# Fitting a nanobody to an Agriterribacter response regulator

The surface this nanobody covers consists of two helical stretches and an adjoining loop on a response regulator from Agriterribacter. It mixes hydrophobic side chains, charged groups and exposed backbone.

Target sequence: MTGKKIFILDDDRDILDSMRMVLEFKGYTIHTSASVENLKHISEKDPDLLLIDLWMSGVDGSDICRQLKNNTQTRHIPVVIISANANIKELSLNCKADGYLSKPFEIDELLSTVQRYTSNT

Starting nanobody: QVQLVESGGGLVQAGGSLRLSCAASGSVSSVSKMGWYRQAPGKQRELVATIIADWLPNYADSVKGRFTISRDNAKNTVYLQMNSLKPEDTAVYYCRHSTVIRREPYEYWGQGTQVTVSS

A model of the two together, with the target as the first chain:
Amino acid sequence: MTGKKIFILDDDRDILDSMRMVLEFKGYTIHTSASVENLKHISEKDPDLLLIDLWMSGVDGSDICRQLKNNTQTRHIPVVIISANANIKELSLNCKADGYLSKPFEIDELLSTVQRYTSNT
Amino acid sequence: QVQLVESGGGLVQAGGSLRLSCAASGSVSSVSKMGWYRQAPGKQRELVATIIADWLPNYADSVKGRFTISRDNAKNTVYLQMNSLKPEDTAVYYCRHSTVIRREPYEYWGQGTQVTVSS
């Protein structure tokens, strides 16, 4: 049992549901949100990994990542950004993300990425 | 369409305080990014502080510990509390709102409010 906590921010409910099902099958504890408002208490939840989709209503996901990394209470949380944008590698560097996952991705690519950023135990 | 109106600028002595307000009109998402930029004469406009929603702020290093950004989503207003003001804080302060609607980014600027800090 991994016991690792993954928080997923994406306003596409079909993608959230698919990622949750795959990751929960592998023993991760998954919290999902369609809105940055549900990250308000993220420092108290202290997840092992935060997945942030860049395409969301209201706010750019890369801005969310950048501001989390500039905050002393949240900067330690690993962040992987998810996007179909061809420049995702550059966007990842600019917002200080720990990694990135290009859409479309295979299930194995998702699992290996999550394992990579949750293995620090 | 969003219109931004800044207020609260003025003349203050070094070490003093001011509170800037930026009232947004129109359709404003409660989770968007709002903030403050400033431009001194002969210099480029620079970030001062931003806030995502009402709880996730970011500050320029030059103002950390002195300035506090806050946002009241019920009033569609963002505030900048400026304490321990220095002459180098003298600038025109601009409110900015950036948001994403249907995967398209939008940004809006106010016309600015002058802050002058005398020594």

All structures and effects described here come from computation, and none is measured experimentally. Numbering is sequential along each chain, with no antibody scheme. Target residues are marked as such, and all others belong to the nanobody. Each mutant is built on and compared with the running best, initially the starting nanobody.

## Mutant 1

Problem: In CDR1, Ser29 grazes target Gly58, while Val31 rests against target Val36, Glu37 and Gly58. What does Ser29Arg+Val31Tyr do?

Solution: It is expected to reduce affinity sharply, and no reliable binding arrangement emerges. The larger side chains may not fit.

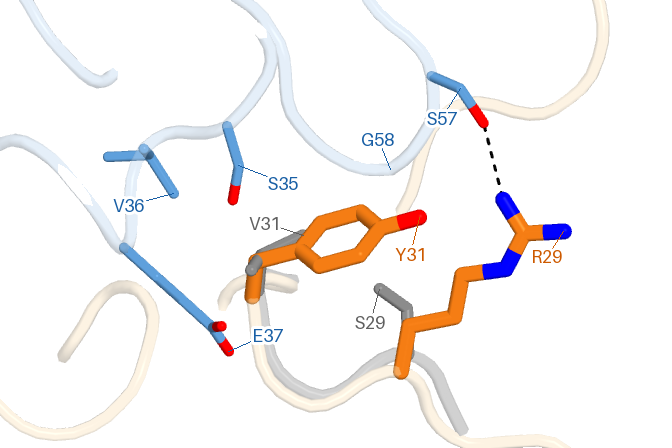
Ser29Arg+Val31Tyr near target Val36, Glu37 and Gly58, with old side chains gray, new ones orange and target residues blue. Throughout, dashed lines are the polar contacts of just the one model drawn; only those that persist from model to model count as bonds in the text.

## Mutant 2

Problem: Ser30 brushes target Glu37. Leu56 in CDR2 lies against target Gln67 and Leu68, its backbone hydrogen-bonding to the former. How does Ser30Ala+Leu56Ile fare?

Solution: A large reduction in affinity is expected, with no dependable placement. Isoleucine's branch near the backbone may fit poorly.

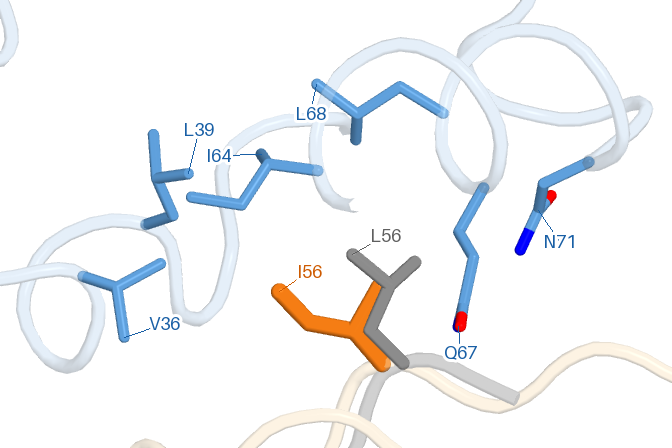
Leu56Ile beside target Ile64, Gln67 and Leu68.

## Mutant 3

Problem: In CDR2, Pro57 skims target Gln67, while Asn58 leans on it and hydrogen-bonds to target Asn70. What follows from Pro57Asn+Asn58Tyr?

Solution: The pair is expected to enhance affinity and becomes the running best. Tyr58 spreads over target Arg66, Gln67 and Asn70 while Asn57 stays peripheral, so the ring's broad surface may contribute. Elsewhere, Ser30 gains a hydrogen bond to target Glu37, and Leu56 reaches target Ile64.

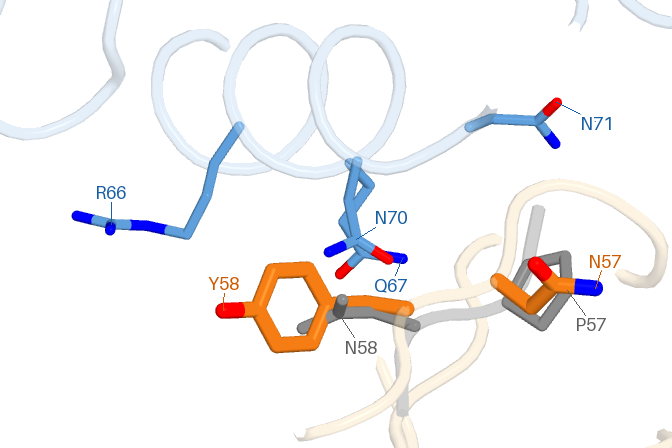
Pro57Asn+Asn58Tyr near target Arg66, Gln67 and Asn70.

## Mutant 4

Problem: Trp55 in CDR2 covers target Leu39 and Lys40 and hydrogen-bonds to target Val36's backbone. Tyr58 covers target Arg66, Gln67 and Asn70. What about Trp55Met+Tyr58Asn?

Solution: Affinity is expected to be greatly reduced. No convincing complex forms, perhaps because losing both rings removes too much packing surface.

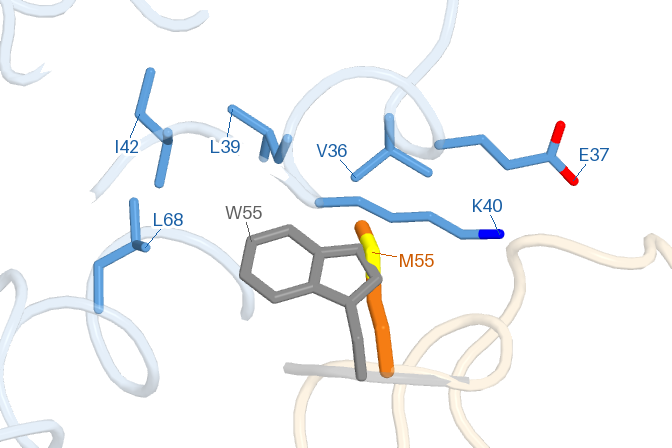
Trp55Met beside target Val36, Leu39 and Lys40.

## Mutant 5

Problem: In CDR3, Ser98 grazes target Gly58. Val100 shares a backbone hydrogen bond with that glycine and contacts target Val59 and Asp60. What does Ser98Lys+Val100Gln change?

Solution: Enhanced affinity is expected, making this the running best. Lys98 forms a salt bridge with target Asp63. Gln100 keeps valine's contacts and adds hydrogen bonds to the backbone of target Leu54, Met56 and Val59. Both plausibly satisfy available polar groups.

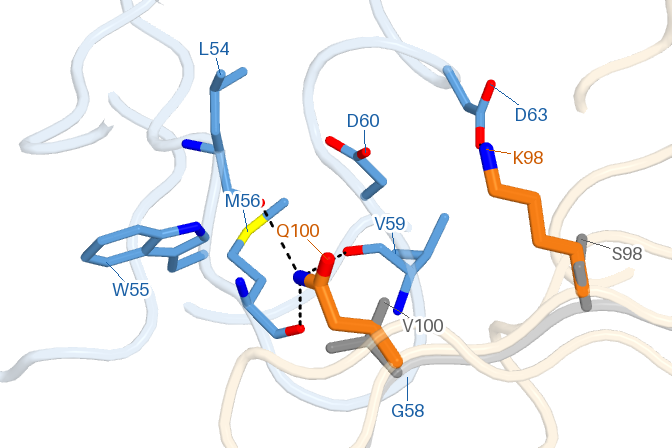
Ser98Lys+Val100Gln near target Leu54, Met56, Val59 and Asp63.

## Mutant 6

Problem: Leu56 nestles against target Ile64, Gln67 and Leu68, and Tyr59's backbone hydrogen-bonds to target Asn70. How does Leu56Ile+Tyr59Leu compare?

Solution: It is expected to reduce affinity severely, leaving the binding mode uncertain. Suspicion again falls on isoleucine's shape, although that mutation is never tested alone.

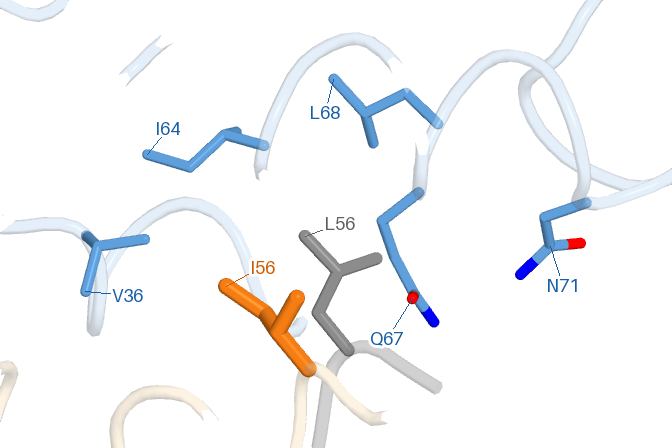
Leu56Ile among target Ile64, Gln67 and Leu68.

## Mutant 7

Problem: Ser29 just reaches target Gly58, and Leu56 contacts target Ile64, Gln67 and Leu68. What happens with Ser29Ala+Leu56Tyr?

Solution: Much reduced affinity is expected, and the nanobody finds no clear position. A rigid ring may crowd the helix.

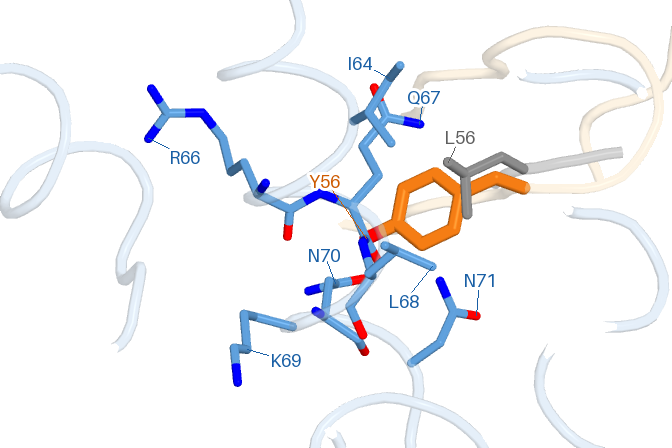
Leu56Tyr overlaid on the earlier design's pose, near target Ile64, Gln67 and Leu68.

## Mutant 8

Problem: Val31 touches target Val36, Glu37 and Gly58, while Tyr58 now rests on target Gln67 and Asn70. What is the effect of Val31Thr+Tyr58Asn?

Solution: These mutations are expected to reduce affinity. Thr31 loses target Gly58, and Gln100 loses its hydrogen bond to target Val59. Asn58 keeps both neighbors, but probably buries less surface than tyrosine.

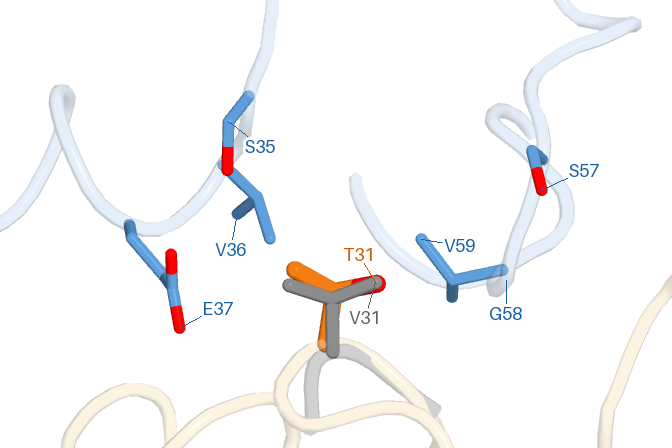
Val31Thr beside target Val36, Glu37 and Gly58.

## Mutant 9

Problem: Ser32 in CDR1 brushes target Gly58, whose backbone hydrogen-bonds with Thr99 in CDR3. How does Ser32Glu+Thr99Val fare?

Solution: A steep reduction in affinity is expected, without a trustworthy complex. Valine lacks threonine's hydrogen-bonding hydroxyl, and glutamate may be unwelcome near an acidic surface.

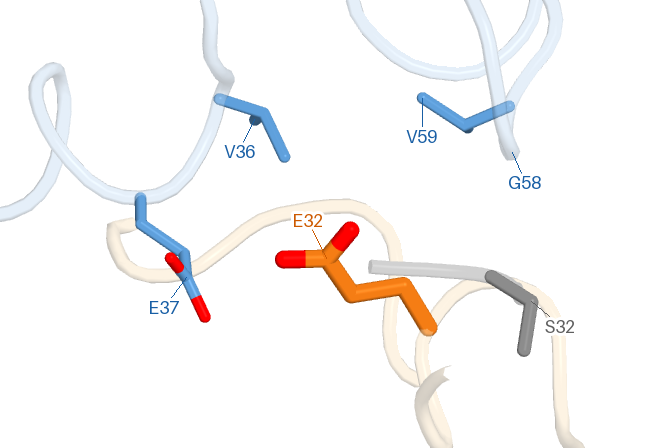
Ser32Glu overlaid on the earlier design's pose, near target Glu37 and Gly58.

## Mutant 10

Problem: Trp55 meets target Val36, Leu39 and Lys40, and Leu56 meets target Ile64, Gln67 and Leu68. What does Trp55Leu+Leu56Phe do?

Solution: It is expected to reduce affinity drastically, and no reliable placement remains. Both positions stay hydrophobic, suggesting that shape matters too.

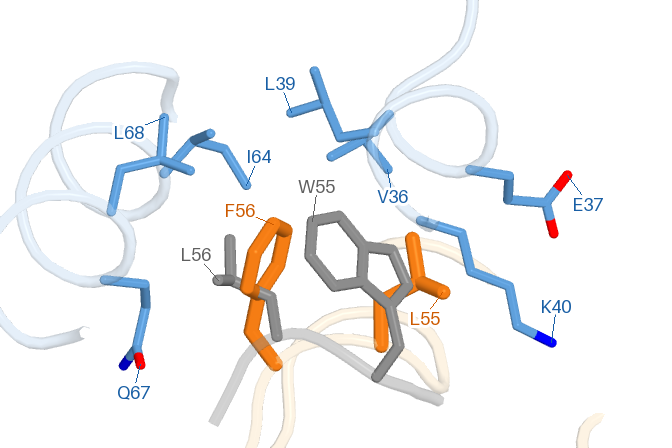
Trp55Leu+Leu56Phe near target Leu39, Lys40, Ile64 and Leu68.

## Mutant 11

Problem: Lys33 in CDR1 forms a salt bridge with target Asp63. Asn57 skims target Gln67, Asn70 and Asn71. What follows from Lys33Asn+Asn57Pro?

Solution: The combination is expected to enhance affinity and becomes the running best. Asn33 hydrogen-bonds to target Asp63 and Gln67, Lys98 adds a salt bridge with target Asp60, and the restored Pro57 remains peripheral. Ser30 and Trp55 each lose a hydrogen bond. With Lys98 supplying charge, a compact neutral residue may suit position 33.

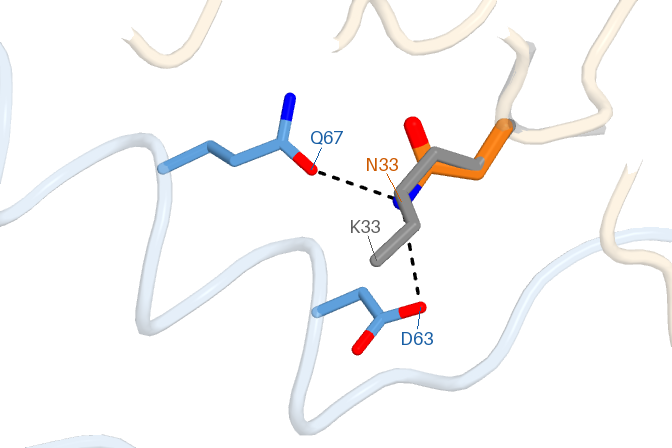
Lys33Asn beside target Asp63 and Gln67.

## Mutant 12

Problem: Thr50 in CDR2 hydrogen-bonds to target Gln67, and Trp55 covers target Val36, Leu39 and Lys40. How does Thr50Asn+Trp55Leu compare?

Solution: Reduced affinity is expected. Asn50 keeps the bond, but Leu55 touches only target Glu37 and Lys40, probably sacrificing hydrophobic packing. Asn33's bond to target Gln67 and Asp54's salt bridge with target Lys40 also disappear.

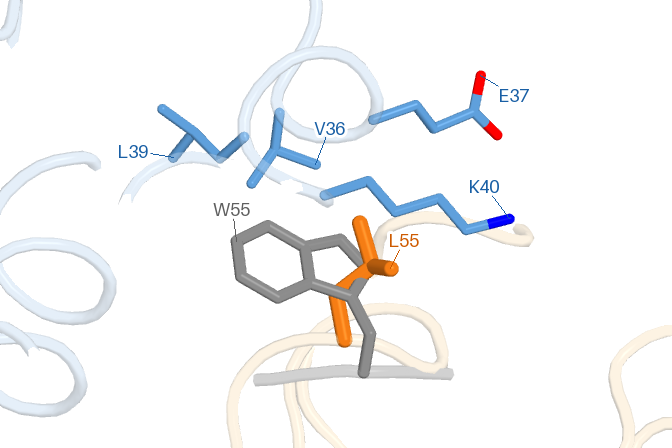
Trp55Leu near target Val36, Glu37, Leu39 and Lys40.

## Mutant 13

Problem: Val31 rests on target Val36, Glu37 and Gly58, while Gln100 bonds to the backbone of target Leu54, Met56, Gly58 and Val59. What about Val31Gly+Gln100Thr?

Solution: This pair is expected to reduce affinity. Gly31 makes only glancing contact, and of those bonds Thr100 retains just the one to target Gly58. Both replacements seem too short.

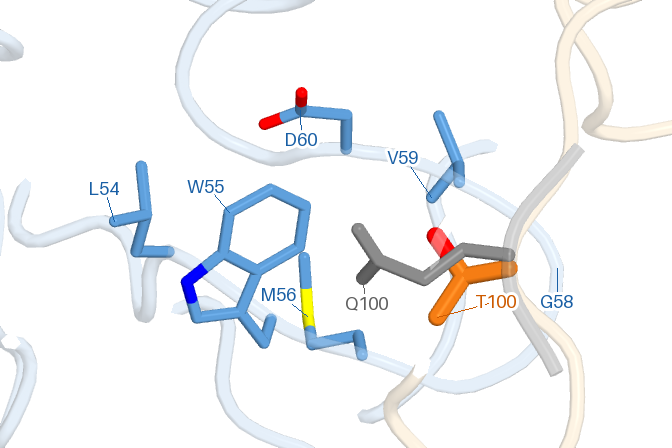
Gln100Thr beside target Leu54, Met56, Gly58 and Val59.

## Mutant 14

Problem: Ala53 in CDR2 grazes target Glu37, and Lys98 pairs with target Asp60 and Asp63. What happens with Ala53Arg+Lys98Gln?

Solution: Affinity is expected to be reduced. Arg53 gains a salt bridge with target Glu37, but neutral Gln98 loses both of lysine's, and Asp54 loses its own with target Lys40. The new pairing apparently cannot compensate.

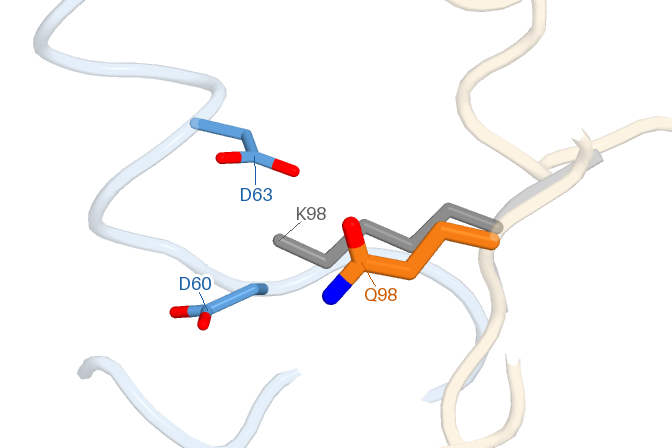
Lys98Gln near target Asp60 and Asp63.

## Mutant 15

Problem: Lys98 bridges target Asp60 and Asp63, and Gln100 hydrogen-bonds along the target loop. What does Lys98Arg+Gln100His do?

Solution: A reduction in affinity is expected. Arg98 preserves both salt bridges, whereas His100 loses the bonds to target Leu54, Met56 and Val59. Its ring probably cannot reproduce the geometry of glutamine's amide.

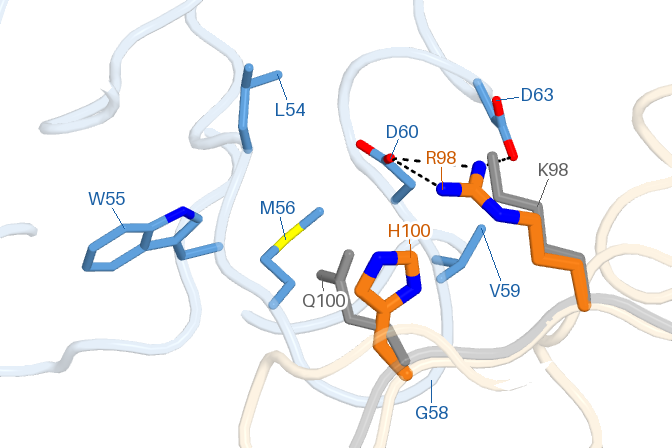
Lys98Arg+Gln100His near target Leu54, Met56, Asp60 and Asp63.

## Mutant 16

Problem: Thr50 hydrogen-bonds to target Gln67, and Leu56 contacts target Ile64, Gln67 and Leu68. How does Thr50Ser+Leu56Met fare?

Solution: Affinity is expected to stay about the same, and the running best stands. Ser50 keeps the bond, and Met56 reaches target Val36, Leu39, Ile64 and Gln67, although Asn33 and Asp54 each lose a polar contact. Flexible methionine may adapt where isoleucine and rings cannot.

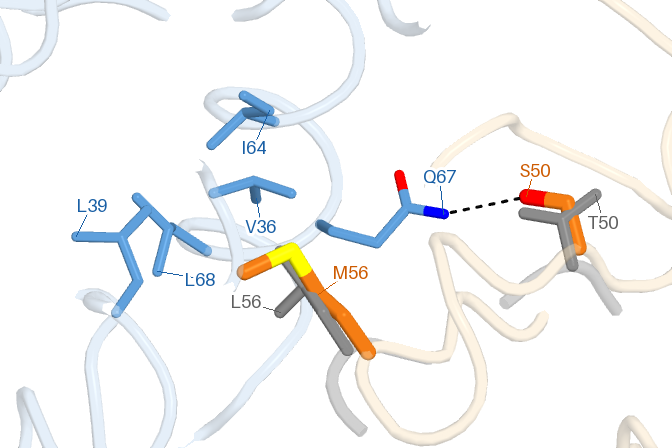
Thr50Ser+Leu56Met near target Val36, Leu39, Ile64 and Gln67.

## Mutant 17

Problem: Ser32 skims target Gly58, while Asn33 hydrogen-bonds to target Asp63 and Gln67. What follows from Ser32Tyr+Asn33Arg?

Solution: It is expected to reduce affinity greatly. Tyr32 settles on target Val36 and Gly58 while Val31 loses its packing. Arg33 engages target Asp63 and Gln67 but approaches target Arg66. Displacement and charge repulsion may outweigh the new contacts.

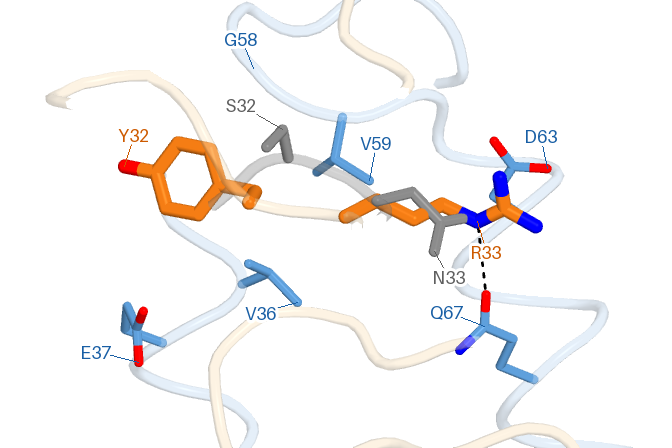
Ser32Tyr+Asn33Arg near target Val36, Gly58, Asp63 and Gln67.

## Mutant 18

Problem: Ile52 in CDR2 sits among target Val36, Val59, Asp63, Ile64 and Gln67, and Trp55 covers target Val36, Leu39 and Lys40. What does Ile52Asn+Trp55Asp change?

Solution: Severely reduced affinity is expected, with no credible binding arrangement. Burying polar groups against this largely hydrophobic patch is probably costly.

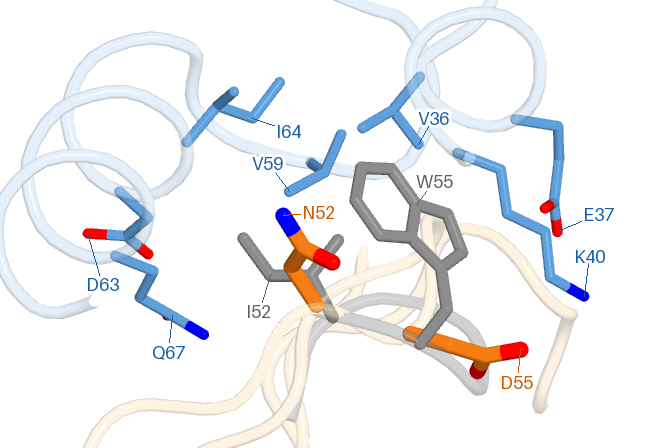
Ile52Asn+Trp55Asp overlaid on the earlier design's pose, near target Val36, Lys40, Val59 and Ile64.

## Mutant 19

Problem: Pro57 brushes target Gln67 and Asn70, and Tyr59's backbone hydrogen-bonds to the latter. How does Pro57Tyr+Tyr59His compare?

Solution: The pair is expected to reduce affinity sharply, leaving the complex unresolved. These sparse contacts do not explain so large an effect.

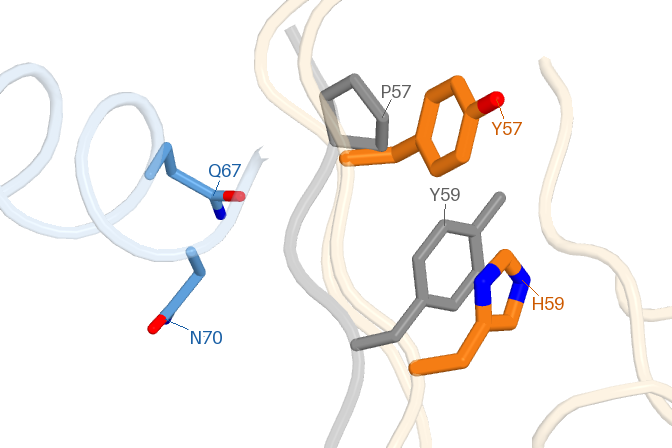
Pro57Tyr+Tyr59His beside target Gln67 and Asn70.

## What this target wants from a binder

The best design overall is mutant 11, which differs from the start by Lys33Asn+Asn58Tyr+Ser98Lys+Val100Gln. Its interface is confidently modelled, and together these mutations are expected to enhance affinity greatly.

Final nanobody: QVQLVESGGGLVQAGGSLRLSCAASGSVSSVSNMGWYRQAPGKQRELVATIIADWLPYYADSVKGRFTISRDNAKNTVYLQMNSLKPEDTAVYYCRHKTQIRREPYEYWGQGTQVTVSS

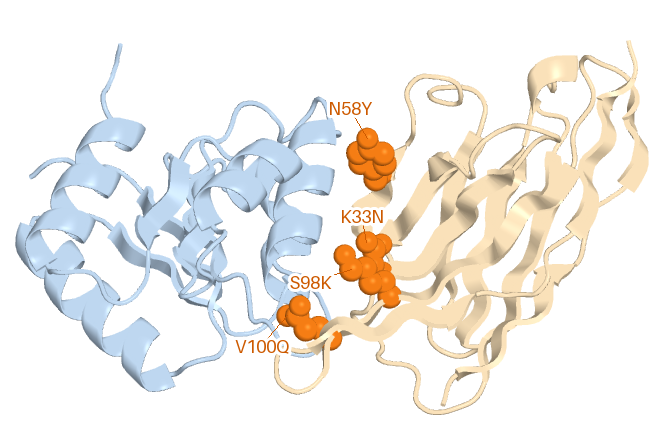
The whole final complex, with the target pale blue, the nanobody pale orange and side chains that differ from the start as orange spheres.

The predictions favor a hydrophobic core against the target's helices: compact Val31, aliphatic Ile52, broad Trp55, and leucine or flexible methionine at 56. Alongside it, aromatic Tyr58 covers target Arg66, Gln67 and Asn70.

Around that core, they favor well-matched polar groups. A positive side chain at 98 meets target Asp60 and Asp63, neutral Asn33 bonds to target Asp63 and Gln67, and a small hydroxyl-bearing residue at 50 also reaches target Gln67. Thr99's hydroxyl and Gln100's long amide side chain engage the target loop's backbone.

Because the mutations come in pairs, individual preferences remain inferences. The predictions nonetheless argue against crowding CDR1 with bulky residues, placing isoleucine or rings at 56, shrinking Trp55, making the core polar, removing the charge at 98, or giving up glutamine's reach at 100.